Engineer: The target is human carboxypeptidase Z (CPZ): NPAGECHRPPAADSATCVDLQLRTCSDAAYNHTTFPNLLQHRSWEVVEASSEYILLSVLHQLLEGQCNPDLRLLGCAVLAPRCEGGWVRRPCRHICEGLREVCQPAFDAIDMAWPYFLDCHRYFTREDEGCYDP

The starting antibody Fv, numbered sequentially along each chain, is: VH: QVQLVQSGAEVKKPGATVKISCKVSGGTFSYYAMHWVQQAPGKGLEWMGTIIPILGTARYDPKFQGRVTITADTSTDTAYMELSSLRSEDTAVYYCARGDYDFLYDEGMDVWGQGTLVTVSS VL: DIVMTQSPDSLAVSLGERATINCKSSQSVLYSKNNKNYLAWYQQKPGQPPKLLIYWASTRESGVPDRFSGSGSGTDFTLTISSLQAEDVAVYYCQQYYSDVTFGQGTKLEQL

Modelled complex:
Amino acid sequence: NPAGECHRPPAADSATCVDLQLRTCSDAAYNHTTFPNLLQHRSWEVVEASSEYILLSVLHQLLEGQCNPDLRLLGCAVLAPRCEGGWVRRPCRHICEGLREVCQPAFDAIDMAWPYFLDCHRYFTREDEGCYDP
Amino acid sequence: QVQLVQSGAEVKKPGATVKISCKVSGGTFSYYAMHWVQQAPGKGLEWMGTIIPILGTARYDPKFQGRVTITADTSTDTAYMELSSLRSEDTAVYYCARGDYDFLYDEGMDVWGQGTLVTVSS
Amino acid sequence: DIVMTQSPDSLAVSLGERATINCKSSQSVLYSKNNKNYLAWYQQKPGQPPKLLIYWASTRESGVPDRFSGSGSGTDFTLTISSLQAEDVAVYYCQQYYSDVTFGQGTKLEQL
């Protein structure tokens, strides 16, 4: 279950934090993450081979610089969620919703659907639940 | 070591179409950003467009939009540039060049093809 | 669309002397989060494809002699050849790669 769960217990979010090692996420504001990530990838090798990561690595060129870095960093928070003090912070839903509103025209211009792994209601949580603002 | 080998010189009439190939040997073709650059005789370099083969999408300079089509075939590690409705001012050497597809690690166009001369004359 | 302007259009420099070529972009090419300038310099000799000399404004490509150096940030950049060699006679182009690609018009460097 990779998802933005309705009833995930706090102890299930307790995690071992590891160094963030994704090159396209190297400018993130945090240095530690955990496995599995929100998409249930279990190693750097799996993440780096994934279509999700490859999309993030090309977003700047794909969207002619629009929405960079904010959208890329939002995706980074899904693939390498912030881990602090043994606790995972999911990225904030309202940030995702705001970026979708601003960035959707850029995807429309190239006839490309909004990425499924940036579904604002699946991997993102509300601010009152302690989410991370990328 | 990476090499980009382009197809040979061509002579075309106005209104015709030319398609130039750029075959990559060495390295990982799918993960390149493949650029096409025009250089008219005695003139400077002008970017035409870029394709990222793993995504299969291309972007073009507005100057060439509508006349240029850039494609990639990952099964043969070959990029293509097709220029239609040729005019005499399209007489130029055309280069392919590669770079990293990841913006954070893009180090410019580090490997270039040998160039392909296209002559457009009536 | 980022316009790149080089100066001068041509220059002549004696062997062993310093050559300086300037490049100005119409918009900043500095990405603040990694603090890198997406600016490259290329050398092109007659009948040859361009050759990458400098990327990220100041980093020399492998195999490029130490006499070539790049400097500047944001919108103003300089390529310096500290002691001109005969083989440095060429046309030099700056190029931004922050947003798509734009080349400067070129600077022809000749031996005085």
């Amino acid at each position: 279950n990779p998802a933005g769960e309705c009833h995930r217990p706090p102890a299930a979010d307790s995690a071992t934090c590891v160094d963030l090692q994704l090159r396209t996420c190297s400018d993130a504001a945090y240095n530690h993450t955990t496995f599995p990530n929100l998409l249930q990838h279990r190693s750097w090798e799996v993440v780096e081979a994934s279509s999700e990561y490859i999309l993030l690595s090309v977003l700047h060129q794909l969207l002619e610089g629009q929405c960079n870095p904010d959208l890329r960093l939002l995706g980074c928070a899904v693939l390498a969620p912030r881990c602090e003090g043994g606790w995972v912070r999911r990225p904030c839903r309202h940030i995702c919703e705001g970026l979708r509103e601003v960035c959707q025209p850029a995807f429309d211009a190239i006839d490309m659907a909004w990425p499924y792994f940036l579904d604002c209601h699946r991997y993102f949580t509300r601010e009152d639940e302690g989410c991370y603002d990328p | 070591q990476v090499q980009l080998v382009q197809s040979g010189a061509e002579v075309k009439k106005p209104g015709a179409t030319v398609k130039i190939s750029c075959k990559v040997s060495g390295g990982t073709f799918s993960y390149y950003a493949m650029h096409w650059v025009q250089q008219a005789p005695g003139k400077g370099l002008e970017w035409m467009g870029t394709i990222i083969p793993i995504l299969g999408t291309a972007r073009y300079d507005p100057k060439f939009q509508g006349r240029v089509t850039i494609t990639a075939d990952t099964s043969t590690d070959t990029a293509y540039m097709e220029l239609s409705s040729l005019r005499s001012e399209d007489t130029a050497v055309y280069y392919c060049a590669r770079g990293d597809y990841d913006f954070l690690y893009d180090e410019g166009m580090d490997v270039w093809g040998q160039g392909t001369l296209v002559t457009v004359s009536s | 669309d980022i316009v790149m302007t080089q100066s001068p259009d041509s220059l002549a420099v004696s062997l062993g002397e310093r050559a300086t070529i300037n490049c100005k972009s119409s918009q900043s090419v500095l990405y603040s989060k990694n603090n890198k300038n997406y600016l490259a310099w290329y050398q092109q000799k007659p009948g040859q494809p361009p050759k990458l000399l400098i990327y990220w404004a100041s980093t020399r490509e492998s195999g490029v002699p130490d006499r070539f150096s790049g400097s500047g940030s944001g919108t103003d950049f300089t390529l310096t050849i500290s002691s001109l060699q005969a083989e440095d006679v060429a046309v030099y182009y700056c190029q931004q790669y922050y947003s798509d690609v734009t080349f400067g018009q070129g600077t022809k460097l000749e031996q005085l």

What is the site like?

Analyst: It combines nonpolar helical residues, including target Leu55, Val58 and Leu62, with polar Gln61 and the charged loop residues Arg23 and Glu64. All structures and outcomes here are computed, not measured.

Engineer: The first trial changes heavy-chain leucine 55 to tyrosine and tyrosine 101 to asparagine. The start has no reliable pose, so their contacts are unknown. Would binding suffer?

Analyst: Yes, predicted binding suffers. The variant has no reliable pose either, so contacts cannot explain why. The start remains the working design.

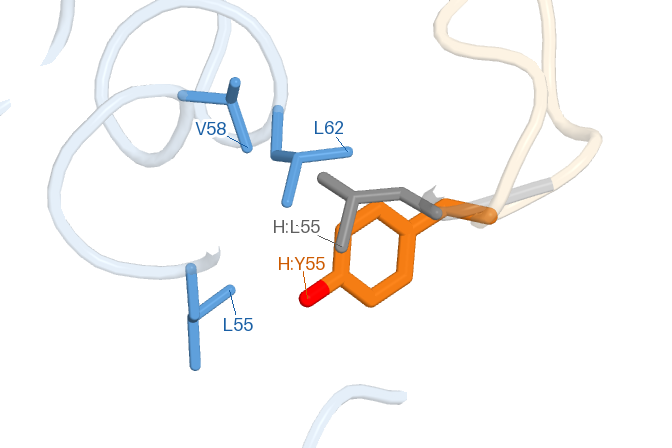
Heavy-chain leucine 55 to tyrosine, old side chain gray and new orange, with target Leu55, Val58 and Leu62 in blue. Only one of the repeated predictions is pictured each time, with dashes for its possible hydrogen bonds; the description keeps to bonds found in a majority of the models.

Engineer: Rank heavy-chain threonine 50 to arginine plus leucine 55 to phenylalanine, both in CDR-H2, against the start.

Analyst: The variant is predicted to be far stronger and becomes the working design. Arg50 rests against target Gln61 and hydrogen-bonds to its backbone, while Phe55 nestles among target Leu55, Val58, Leu62 and Met112. An aromatic ring plausibly suits that greasy patch, but neither mutation can be credited alone.

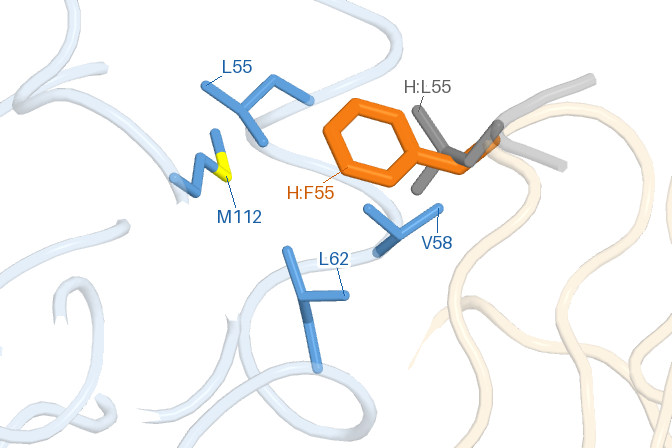
Heavy-chain leucine 55 to phenylalanine, with target Leu55, Val58, Leu62 and Met112.

Engineer: In CDR-H3, heavy-chain Tyr101 lies against target Ser57 and Val58. Does tyrosine 101 to asparagine alone reduce binding?

Analyst: Yes, predicted binding falls sharply, and no dependable pose remains. Asparagine is probably too small and polar to cover that stretch of helix.

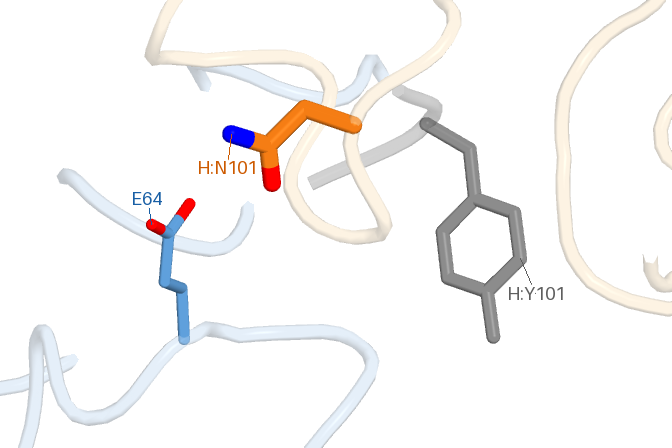
Heavy-chain tyrosine 101 to asparagine, the old binder overlaid on the new pose, with target Glu64.

Engineer: Heavy-chain Asp102 forms a salt bridge with target Arg23 and a hydrogen bond with Thr24. True or false: aspartate 102 to glutamate binds less tightly.

Analyst: True, far less tightly in the prediction, with no settled pose. The charge is unchanged, so the extra length may spoil the geometry of those bonds.

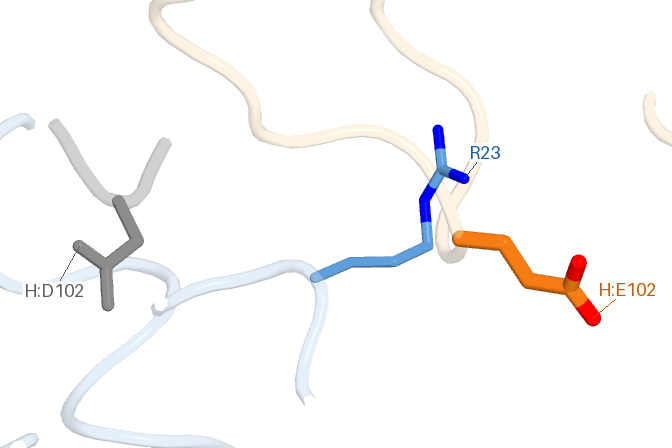
Heavy-chain aspartate 102 to glutamate, the old binder overlaid on the new pose, with target Arg23.

Engineer: Light-chain Val101, in CDR-L3, makes no consistent target contact. Does valine 101 to methionine leave binding intact?

Analyst: Yes, predicted binding is essentially untouched. Methionine only grazes target Gln61, apparently too little to matter, so valine stays.

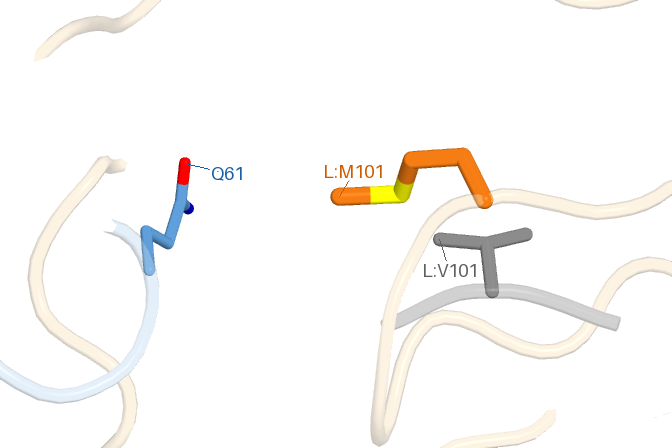
Light-chain valine 101 to methionine, with target Gln61.

Engineer: Heavy-chain Ile52, in CDR-H2, touches target Val58 and Gln61. With isoleucine 52 to phenylalanine, would binding suffer?

Analyst: Yes, modelled binding suffers badly, and the pose becomes uncertain. The ring may be too bulky for the space against the helix.

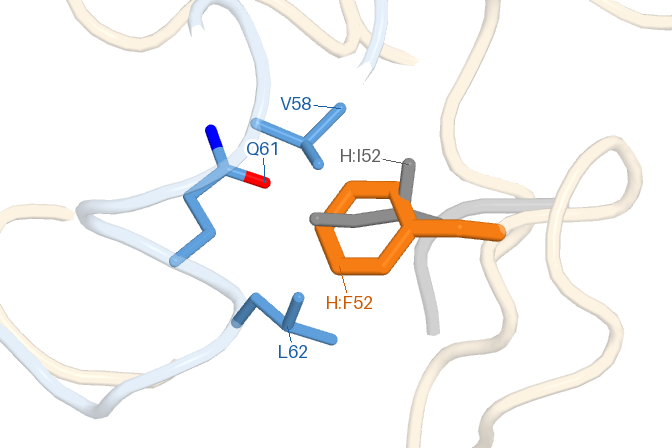
Heavy-chain isoleucine 52 to phenylalanine, with target Val58, Gln61 and Leu62.

Engineer: Rank light-chain valine 101 to glycine, which removes that unengaged side chain, against the working design.

Analyst: They look equivalent in the prediction, and valine stays. Glycine makes no lasting contact either, which suggests valine contributes little.

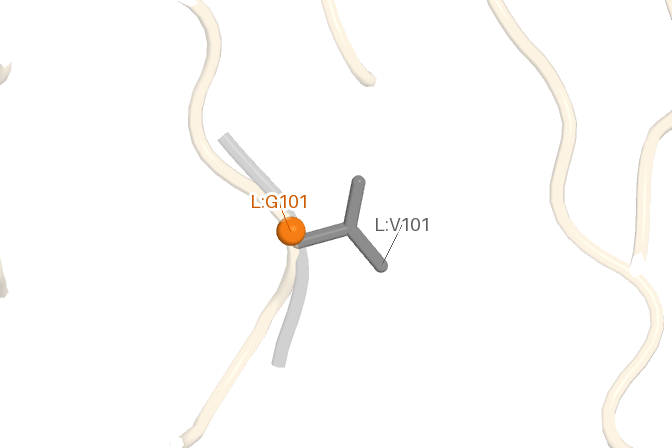
Light-chain valine 101 to glycine, with no target residue near enough to draw.

Engineer: At the same position, does valine 101 to tryptophan reduce binding?

Analyst: No, it increases predicted binding and joins the working design. Light-chain Trp101 lies against target Gln61 and Glu64, probably spanning a gap the smaller residues cannot fill. Heavy-chain Arg50 also gains bonds to target Glu64 and the Leu62 backbone, but it gains those with glycine too, without benefit.

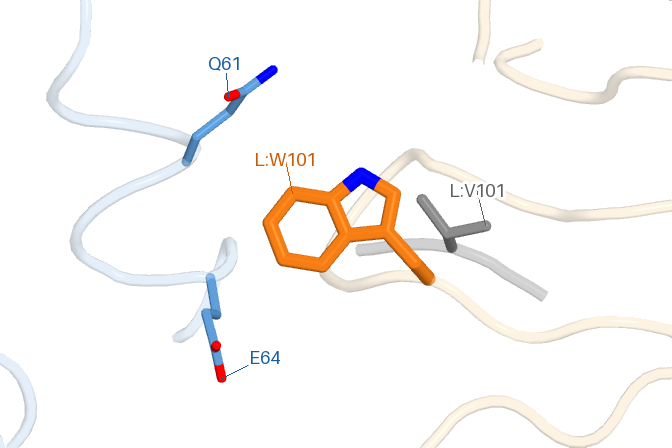
Light-chain valine 101 to tryptophan, with target Gln61 and Glu64.

Engineer: Heavy-chain Phe103, in CDR-H3, leans on target His60. True or false: phenylalanine 103 to asparagine binds less tightly.

Analyst: True, the computed loss is large, and no trustworthy pose survives. A small amide likely cannot replace the ring's broad contact with histidine.

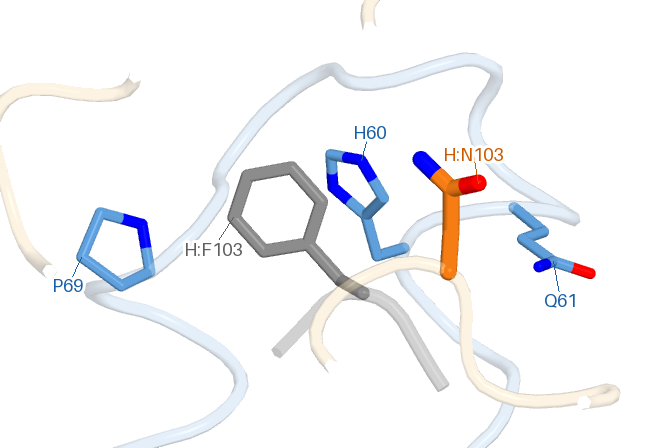
Heavy-chain phenylalanine 103 to asparagine, with target His60, Gln61 and Pro69.

Engineer: Light-chain Asp100, in CDR-L3, just brushes target Glu64. Does aspartate 100 to glutamine leave binding intact?

Analyst: Yes, expected binding is about the same, so aspartate stays. Glutamine hydrogen-bonds to target Glu64, but heavy-chain Asp100 loses its salt bridge to target Arg23, perhaps offsetting the gain.

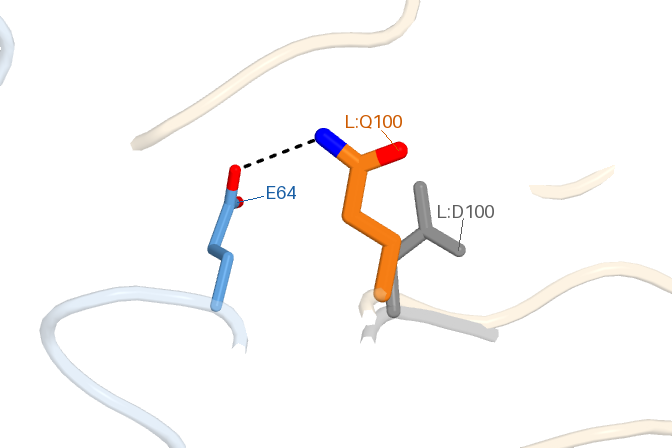
Light-chain aspartate 100 to glutamine, with target Glu64.

Engineer: With light-chain aspartate 100 to arginine instead, would binding suffer?

Analyst: No, predicted binding improves, and the mutation is carried forward. Arg100 forms a salt bridge and a backbone hydrogen bond with target Glu64, and touches Gln66. Neighbouring light-chain Ser99 gains a bond to the target Gly65 backbone, though light-chain Trp101 loses touch with target Glu64. Since neutral glutamine brings no gain, the positive charge probably matters.

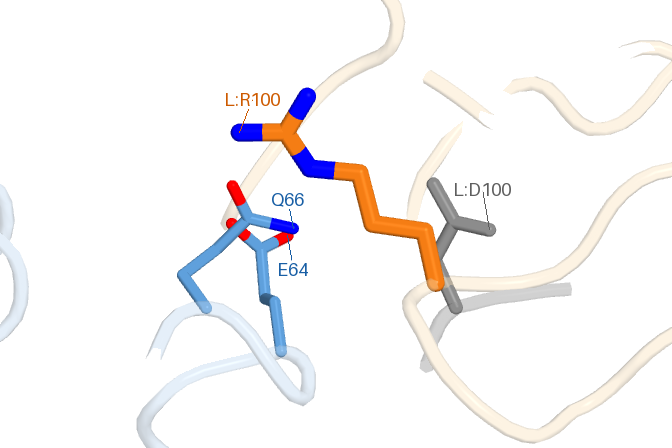
Light-chain aspartate 100 to arginine, with target Glu64 and Gln66.

Engineer: Heavy-chain Asp102 still holds target Arg23 and Thr24, while light-chain Ser99 hydrogen-bonds to target Gly65 and Gln66. Rank heavy-chain aspartate 102 to phenylalanine plus light-chain serine 99 to threonine against the working design.

Analyst: The working design is predicted to bind far more strongly, and the variant cannot be placed reliably. Losing the salt bridge is a plausible cause, given the glutamate trial, but threonine's share is unknown.

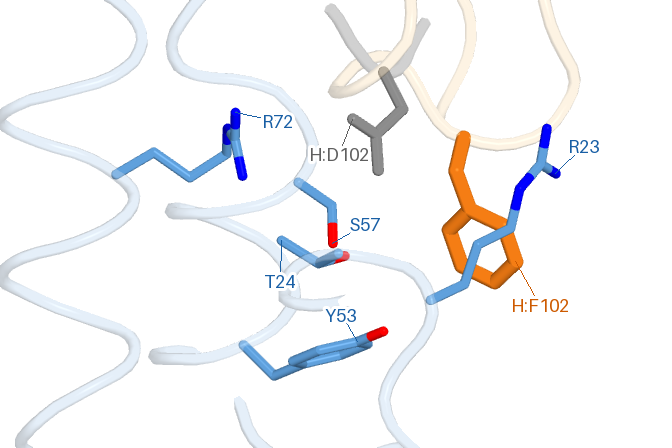
Heavy-chain aspartate 102 to phenylalanine, with target Arg23, Thr24, Tyr53, Ser57 and Arg72.

Engineer: Heavy-chain Arg59, in CDR-H2, forms a salt bridge with target Glu64, touches Ile110 and bonds to the Ala109 backbone. Does arginine 59 to tyrosine reduce binding?

Analyst: Yes, it reduces predicted binding, so arginine stays. Tyrosine still touches target Glu64 but loses the other interactions, probably for want of arginine's charge and reach.

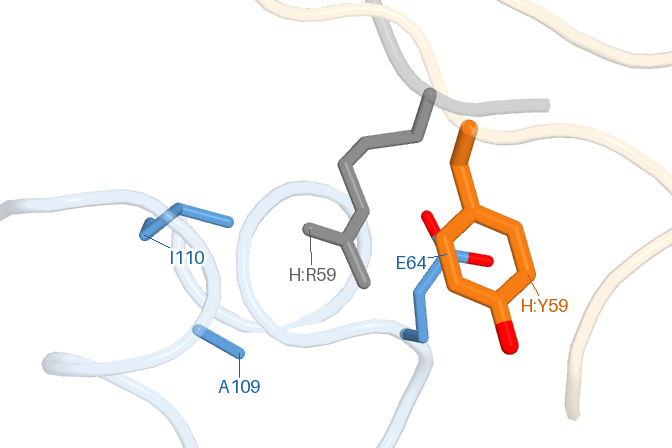
Heavy-chain arginine 59 to tyrosine, with target Glu64, Ala109 and Ile110.

Engineer: In CDR-H3, heavy-chain Tyr101 covers target Ser57 and Val58, and heavy-chain Asp106 hydrogen-bonds to target Gln61. True or false: tyrosine 101 to tryptophan plus aspartate 106 to serine binds less tightly.

Analyst: False; predicted binding is roughly equal, and neither mutation is kept. Tryptophan retains tyrosine's contacts, reaches target Ile54 and hydrogen-bonds to Ser57, while the new serine lets go of target Gln61. A gain and a loss may cancel, or both may be small.

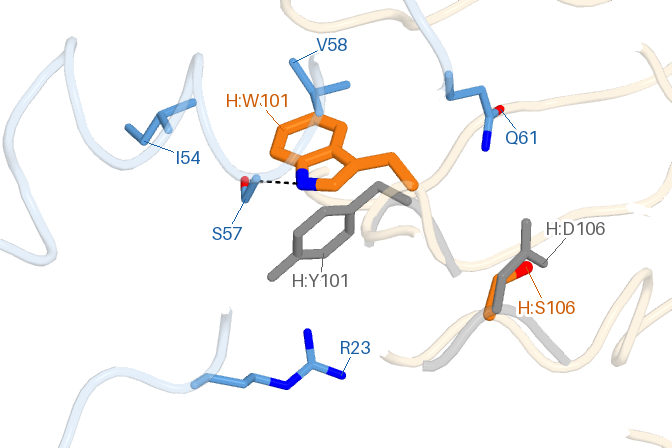
Heavy-chain tyrosine 101 to tryptophan and aspartate 106 to serine, with target Arg23, Ile54, Ser57, Val58 and Gln61.

Engineer: Which design is best overall?

Analyst: The one with heavy-chain Arg50 and Phe55 and light-chain Arg100 and Trp101. It has a confidently modelled interface and far better predicted binding than the start: VH: QVQLVQSGAEVKKPGATVKISCKVSGGTFSYYAMHWVQQAPGKGLEWMGRIIPIFGTARYDPKFQGRVTITADTSTDTAYMELSSLRSEDTAVYYCARGDYDFLYDEGMDVWGQGTLVTVSS VL: DIVMTQSPDSLAVSLGERATINCKSSQSVLYSKNNKNYLAWYQQKPGQPPKLLIYWASTRESGVPDRFSGSGSGTDFTLTISSLQAEDVAVYYCQQYYSRWTFGQGTKLEQL

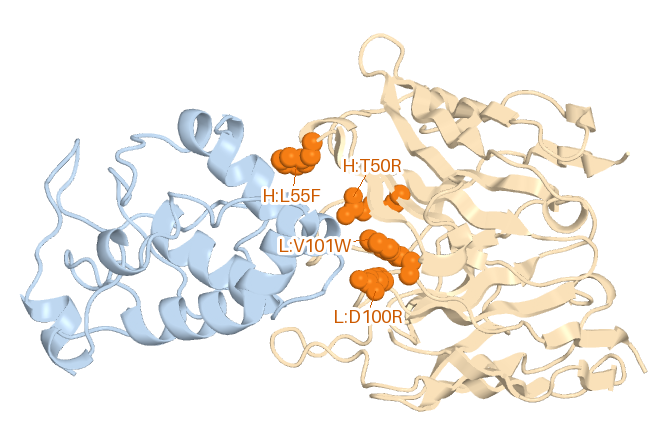
The final complex, target pale blue and binder pale orange, with side chains that differ from the start as orange spheres.

Engineer: What does this target want from a binder?

Analyst: Along the target helix from Leu55 to Leu62, the predictions favor aromatic rings at heavy-chain 101 and 103, tryptophan at light-chain 101, and heavy-chain Phe55 together with the backbone-bonding Arg50. At the target's loops they favor opposite charges: arginines at heavy-chain 59 and light-chain 100 for target Glu64, and a short aspartate at heavy-chain 102 for target Arg23.

In the heavy chain, they argue against swapping the rings at 101 or 103 for asparagine, lengthening Asp102, trading Arg59 for tyrosine, or putting a bulky ring in place of Ile52.